Student: The target is a DUF1542 domain-containing protein from Staphylococcus, possibly just one domain of it. Where does the nanobody sit?

Tutor: On a mostly helical surface rich in acidic side chains. Each structure and effect we discuss is a computed prediction, not a measurement.

Student: The target sequence is: MDQAKTTGNTEINNIQPEVVKKSLARQAIDEVAKVKKEKINQMLDATEEEKEAAKQKVDEEVIKAKNNINQATTNDGVNNAKTTGKNTIENIQPEVVKNQKQDKR

The starting nanobody, our first reference, is: QVQLVESGGSLVQPGGSLRLSCAASGRTFSLYYVGWFRQAPGKEREFVAAISLYIGRTNYADSAKGRFTLSRDNTKNTVYLQMNSLKPDDTAVYYCAAMTSYRAFRREENYDYWGQGTQVTVSS

Modelled complex:
């Protein structure tokens, strides 16, 4: 009972739920990119040509995010690189032609 | 500032081959795409091919697929268009262009810098 109780307390007090391995972080980046490309495909205000270029931008940002993850030396560094990469990818929008009118005035 | 210089345009027989070069100089680190466009006499300028400089993905017009190959040499800031199985319909002035954004790369109006063009003539 004491051995089991001590083990139970160690498990509860030994919290490493945020130990982020680089492979899991890179996988999270791939999943965000997949979801983002699906969202880009569904954007009614973008042409297929604009979507094509935006998805190539997603691919570039995936490579950059993975490089930053690989170069991190701490668990916090891995988490920060993952979060930064996710946010960058999620903010990608198809870019419209240069002479676009202002939307939503 | 970016300057683009095309070379390699010539007169060739149908079925022949040419390699065009586009040499970029200046602030080339700001470029995301290099594209090739062409304009035949009496026609609108049209997209031929583009390459994304960071990821190296090539994109072709339907008329170019299977005959033209776009490649790059990042150490020389140069992009190459290998044109095989040339036809009289390929006769045009070929332009190299560069874009500083991830806009639609098939649209000439999105390109910020242009070369002067090089003449390709395919004639029997």
């Amino acid at each position: 009972m004491d051995q089991a109780k001590t083990t139970g307390n160690t498990e509860i007090n030994n919290i490493q739920p945020e130990v982020v391995k680089k492979s899991l972080a890179r996988q999270a980046i791939d999943e965000v990119a997949k979801v983002k490309k699906e969202k880009i495909n569904q954007m009614l205000d973008a042409t297929e040509e604009e979507k094509e270029a935006a998805k190539q931008k997603v691919d570039e940002e995936v490579i950059k995010a993975k490089n930053n993850i690989n170069q991190a030396t701490t668990n916090d560094g891995v988490n920060n690189a993952k979060t930064t990469g996710k946010n960058t990818i999620e903010n990608i929008q198809p870019e419209v032609v240069k002479n676009q009118k202002q939307d939503k005035r | 500032q970016v300057q683009l210089v095309e070379s390699g345009g010539s007169l060739v027989q149908p079925g022949g081959s040419l390699r065009l070069s586009c040499a970029a100089s200046g602030r080339t680190f700001s470029l995301y795409y290099v594209g090739w466009f062409r304009q035949a006499p009496g026609k609108e300028r049209e997209f031929v091919a583009a390459i994304s400089l960071y990821i190296g993905r090539t994109n072709y017009a339907d008329s170019a697929k299977g005959r033209f190959t776009l490649s790059r040499d990042n150490t020389k800031n140069t992009v190459y268009l290998q044109m095989n199985s040339l036809k009289p319909d390929d006769t045009a002035v070929y332009y190299c262009a560069a874009m500083t954004s991830y806009r639609a790369f098939r649209r000439e109006e999105n390109y910020d810098y242009w070369g002067q063009g090089t003449q390709v003539t395919v004639s029997s």

Numbering runs sequentially along each chain. In the binder, Y54 in CDR2 rests against target E60, I63 and K64, while R103 in CDR3 engages target E95, V96 and K98. Would Y54→R with R103→N be a predicted gain or loss?

Tutor: A large loss, with no reliable pose. An aromatic contact and the E95 salt bridge are removed together, so neither alone takes the blame.

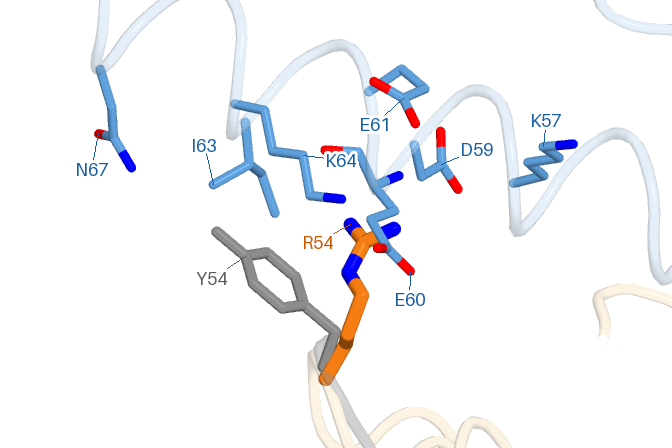
Y54→R on the earlier pose near target E60, I63 and K64, with the old side chain gray, the new one orange and target residues blue. These views use one predicted model apiece and draw its polar contacts as dashes; the text goes by what most predictions agree on, which may be fewer bonds.

Student: Binder I55 touches target D59, E60 and I63, and F105 in CDR3 touches target E52 and A53. Does I55→D with F105→H impair predicted binding?

Tutor: Yes, severely, and the placement becomes uncertain. Aspartate may be repelled by those acids, though the histidine could also contribute.

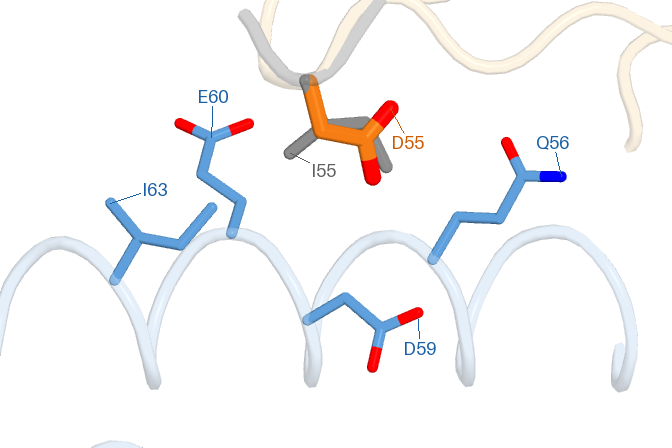
I55→D on the earlier pose, beside target D59, E60 and I63.

Student: Binder R57 in CDR2 lies against target Q56 and forms a salt bridge with target D59. Is the target predicted to be held more firmly with R57→L?

Tutor: No, far less firmly, with no dependable pose. Leucine probably lacks the positive charge this acidic neighborhood favors.

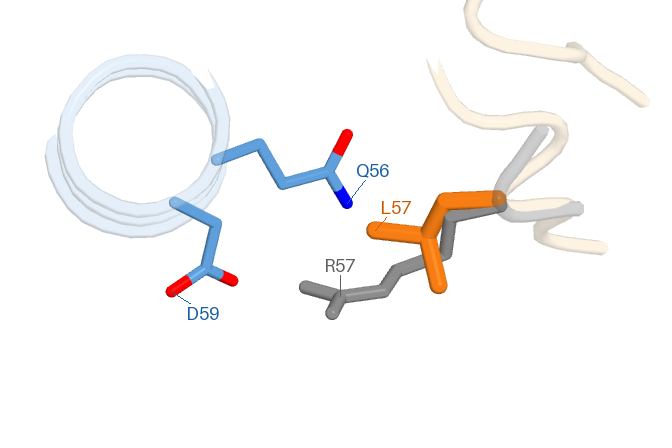
R57→L on the earlier pose, beside target Q56 and D59.

Student: Binder Y54 covers target E60, I63 and K64, while S101 grazes target E95. Would Y54→D with S101→R be a modelled gain or loss?

Tutor: Neither, so the reference stays. The pose shifts, binder D54 pairs with target K64, and R101 finds no steady partner. The new salt bridge may offset the missing ring.

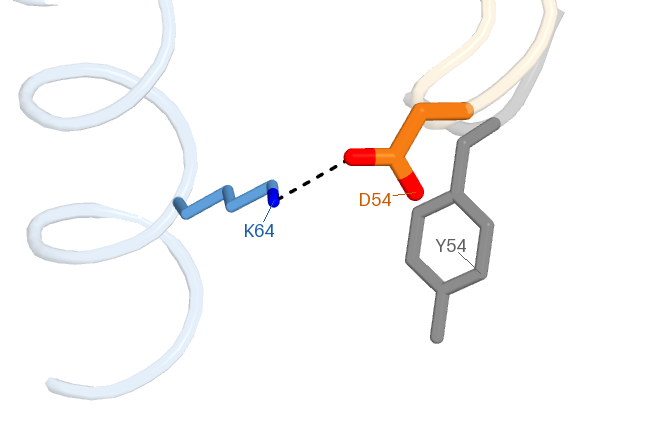
Y54→D beside target K64, with the old binder laid onto the new pose.

Student: Binder Y33 in CDR1 hydrogen-bonds to target Q56, and M99 has no lasting target contact. Does Y33→R with M99→L impair predicted binding?

Tutor: No, it improves it, and this becomes the reference. R33 keeps the hydrogen bond and L99 stays off the target. Binder Y32 now meets target K57 and E60, which may help, but I can't credit either substitution separately.

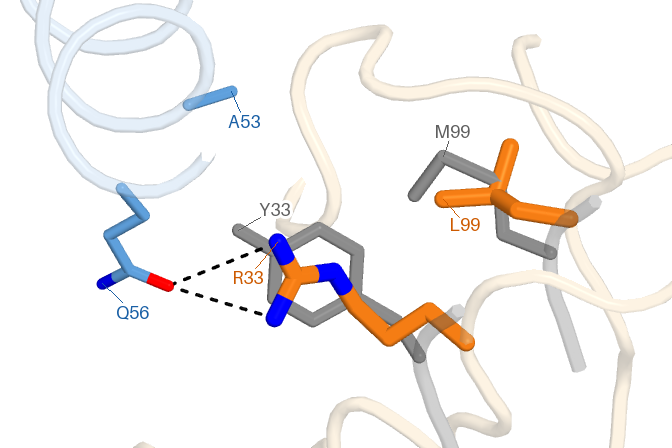
Y33→R and M99→L, shown with target A53 and Q56.

Student: So binder Y32 touches target K57 and hydrogen-bonds to E60, while R33 bonds to Q56. Do Y32→K and R33→F give a firmer predicted hold?

Tutor: Yes, firmer, and both carry forward. K32 only brushes target E60, and F33 only brushes Q56. Binder Y102 gains a hydrogen bond to E60 but loses other contacts, so the reason is unclear.

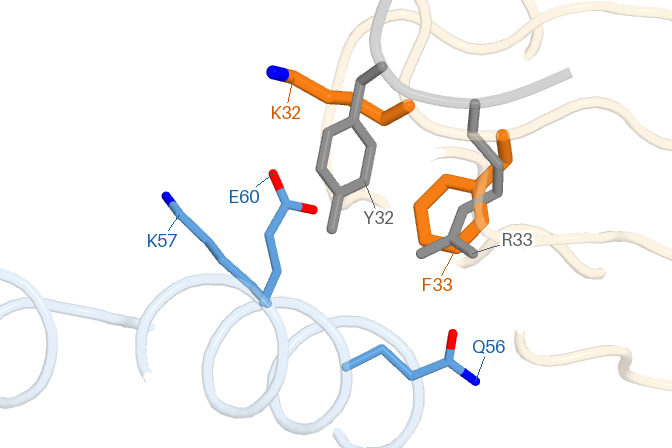
Y32→K and R33→F near target Q56, K57 and E60.

Student: In CDR3, Y102 lies against target K57 and hydrogen-bonds to E60, and R103 touches target E95 and V97. Would Y102→N with R103→S be a computed gain or loss?

Tutor: A large loss, without a trustworthy pose. Shortening both side chains probably removes too much contact surface.

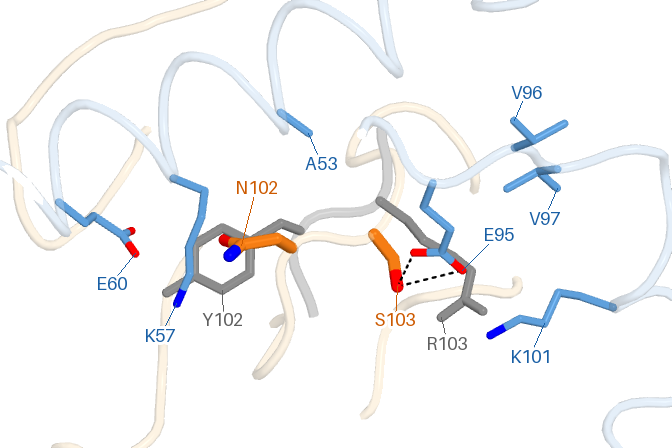
Y102→N and R103→S near target K57, E60, E95 and V97.

Student: Binder R57 still contacts target Q56 and pairs with D59. Does R57→K impair modelled binding?

Tutor: No, it improves it, giving a new reference. Lysine keeps the Q56 contact without the salt bridge. Binder I55 and Y102 also reach Q56, and K32 pairs with target E60. Unlike leucine, lysine preserves the charge, and its slimmer tip may let its neighbors settle.

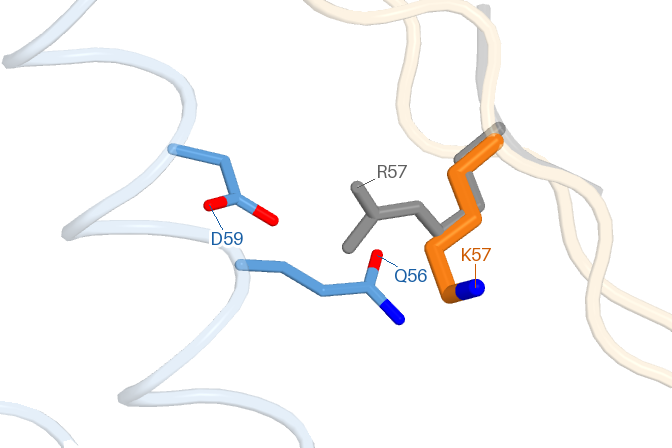
R57→K beside target Q56 and D59.

Student: With binder Y54 spanning target E60, I63 and K64, does Y54→K alone tighten the predicted hold?

Tutor: No, it loosens it greatly. Of those three, lysine touches only E60, and binder N59 loses its hydrogen bond to target Q56. It probably gives up the ring's broad contact without aspartate's compensating attraction to K64.

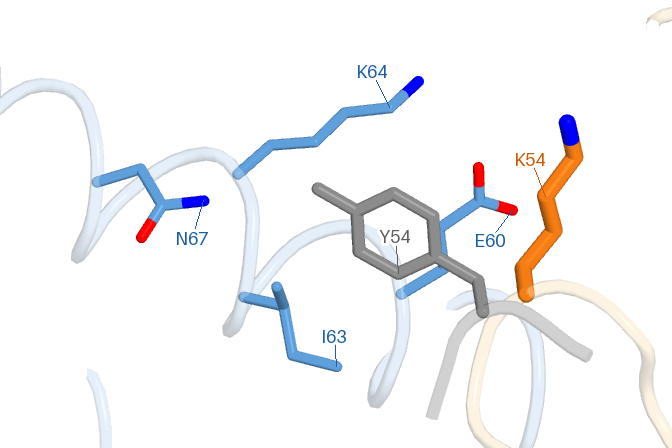
Y54→K near target E60, I63 and K64.

Student: Binder K32 pairs with target E60, though close to the like-charged K64, and F33 skims target Q56. Would K32→H with F33→N be a predicted gain or loss?

Tutor: A loss. N33 hydrogen-bonds to Q56, but H32 has no steady contact, and binder I55, K57 and N59 lose their Q56 contacts. The new bonds apparently don't repay what is lost.

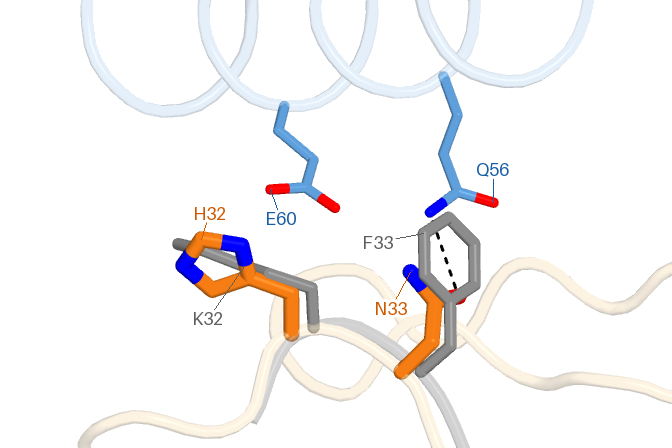
K32→H and F33→N near target Q56 and E60.

Student: Binder Y54 meets target E60, I63 and K64, and I55 meets Q56, D59, E60 and I63. Does Y54→R with I55→V impair computed binding?

Tutor: Yes, greatly. R54 forms a salt bridge with E60, and V55 keeps only D59 and E60. Neither reaches I63, suggesting that nonpolar contact matters more than the added charge pair.

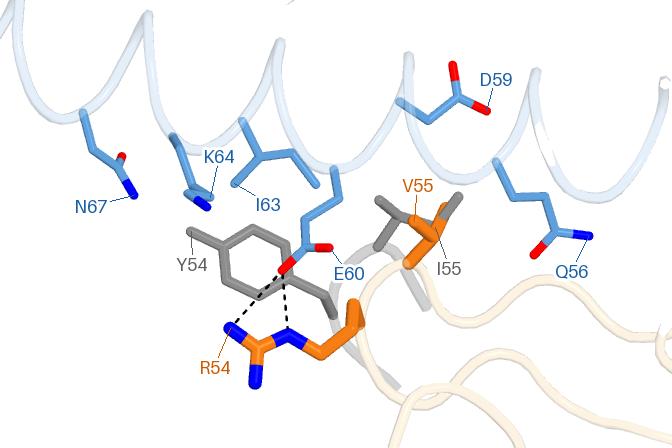
Y54→R and I55→V near target Q56, D59, E60, I63 and K64.

Student: Binder Y102 touches target Q56 and K57 and bonds to E60, while Y54 covers E60, I63 and K64. Is the predicted grip firmer with Y54→H and Y102→H?

Tutor: No, much weaker. H54 touches only E60. H102 keeps target K57 and the hydrogen bond, but binder K32 loses its salt bridge. The smaller rings probably cover too little of the helix.

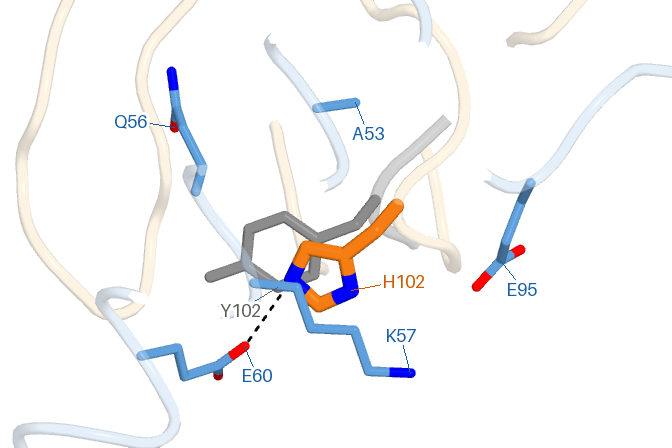
Y102→H near target Q56, K57 and E60.

Student: Binder F33 grazes target Q56, and N59 in CDR2 hydrogen-bonds to it. Would F33→G with N59→A be a modelled gain or loss?

Tutor: A large loss, leaving no convincing pose. Alanine cannot make that side-chain bond, and glycine may loosen CDR1, but their effects aren't separable.

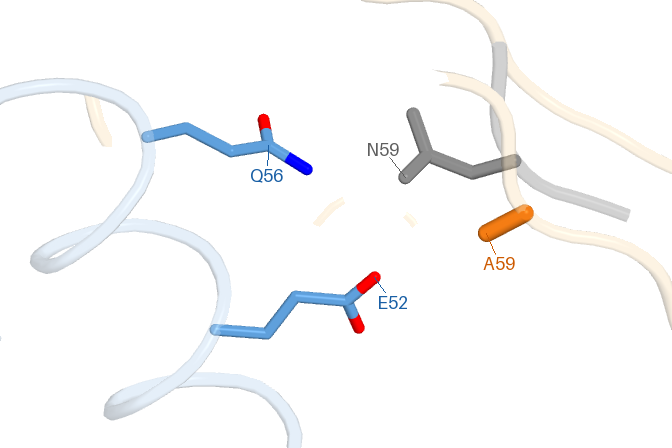
N59→A near target E52 and Q56.

Student: Binder K32 pairs with target E60, and binder K57 leans on target Q56. Does K32→N with K57→H impair predicted binding?

Tutor: Yes, heavily. H57 hydrogen-bonds to Q56, but N32 has no steady partner. Removing two positive charges probably weakens attraction to this acidic surface.

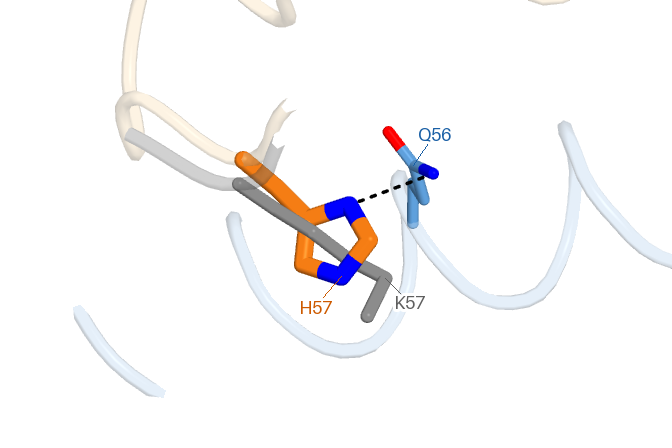
K57→H beside target Q56.

Student: Binder Y102 contacts target Q56, K57 and E60, and A104 in CDR3 sits against target E49 and E50. Do Y102→N and A104→H hold the target more firmly in the prediction?

Tutor: No, far less firmly, and the pose is unreliable. Both designs with N102 fare this way, which points toward the lost tyrosine, though neither isolates it.

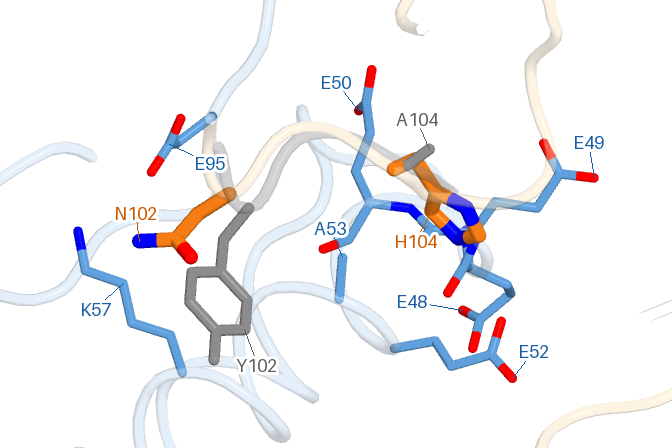
Y102→N and A104→H on the earlier pose, near target E49, E50 and K57.

Student: With binder A104 against target E49 and E50, would A104→Q alone be a predicted gain or loss?

Tutor: A loss. Glutamine touches the same pair, but binder R107 loses target E49, and R103 comes near the like-charged target K98. The extra bulk may displace the loop.

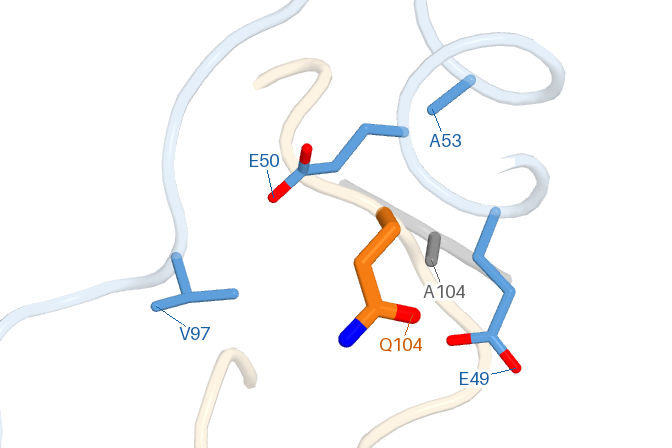
A104→Q beside target E49 and E50.

Student: Binder N59 bonds to target Q56, while Y102 touches Q56 and K57 and bonds to E60. Does N59→T with Y102→D impair modelled binding?

Tutor: Yes, greatly. T59 keeps its hydrogen bond. D102 pairs with target K57 but sits near target E60 and E95, so repulsion and the missing ring are likely causes.

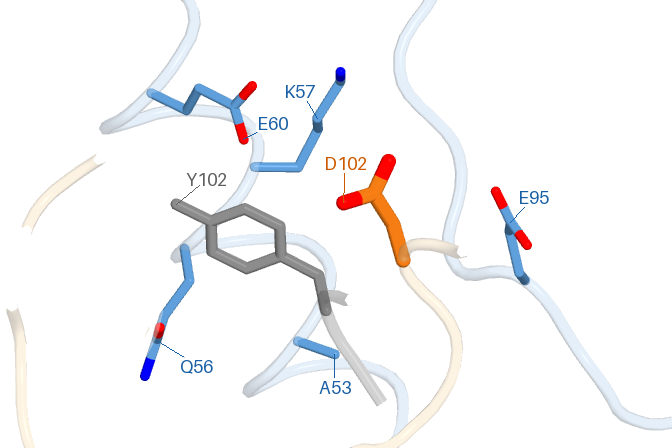
Y102→D near target K57, E60 and E95.

Student: Which design is best overall?

Tutor: The reference carrying Y32→K, Y33→F, R57→K and M99→L. Its predicted binding is far better than the start's, and its interface is modelled with confidence.

Its sequence is: QVQLVESGGSLVQPGGSLRLSCAASGRTFSLKFVGWFRQAPGKEREFVAAISLYIGKTNYADSAKGRFTLSRDNTKNTVYLQMNSLKPDDTAVYYCAALTSYRAFRREENYDYWGQGTQVTVSS

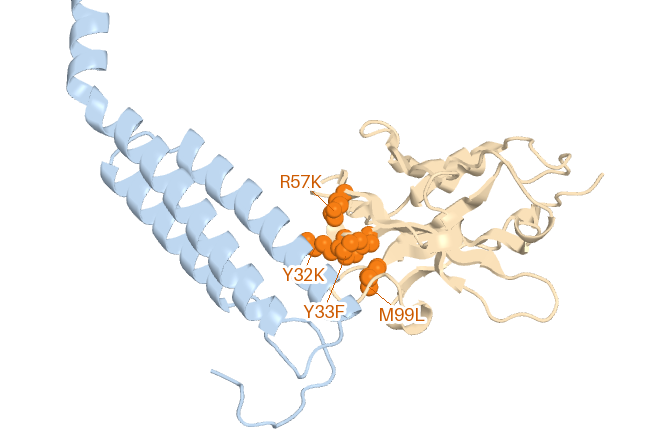
The final complex, with the target pale blue, the binder pale orange and side chains that differ from the start as orange spheres.

Student: So what does this target want from a binder?

Tutor: The predictions favor broad contact along the target helix from Q56 to K64, supplied by binder Y54, I55 and Y102, with N59 hydrogen-bonding to target Q56. They favor lysines at binder positions 32 and 57, and a small residue at 104. Binder F105 covers target E52 and A53, R103 reaches E95, and R106 and R107 meet E49, with R106 also pairing with E52. Several of these preferences rest on paired substitutions, and 106 and 107 are never varied.

They disfavor leucine at binder position 57, positive charge at 54, acids facing target E60, and smaller residues at 102. A new salt bridge or hydrogen bond seldom appears to repay lost contact surface.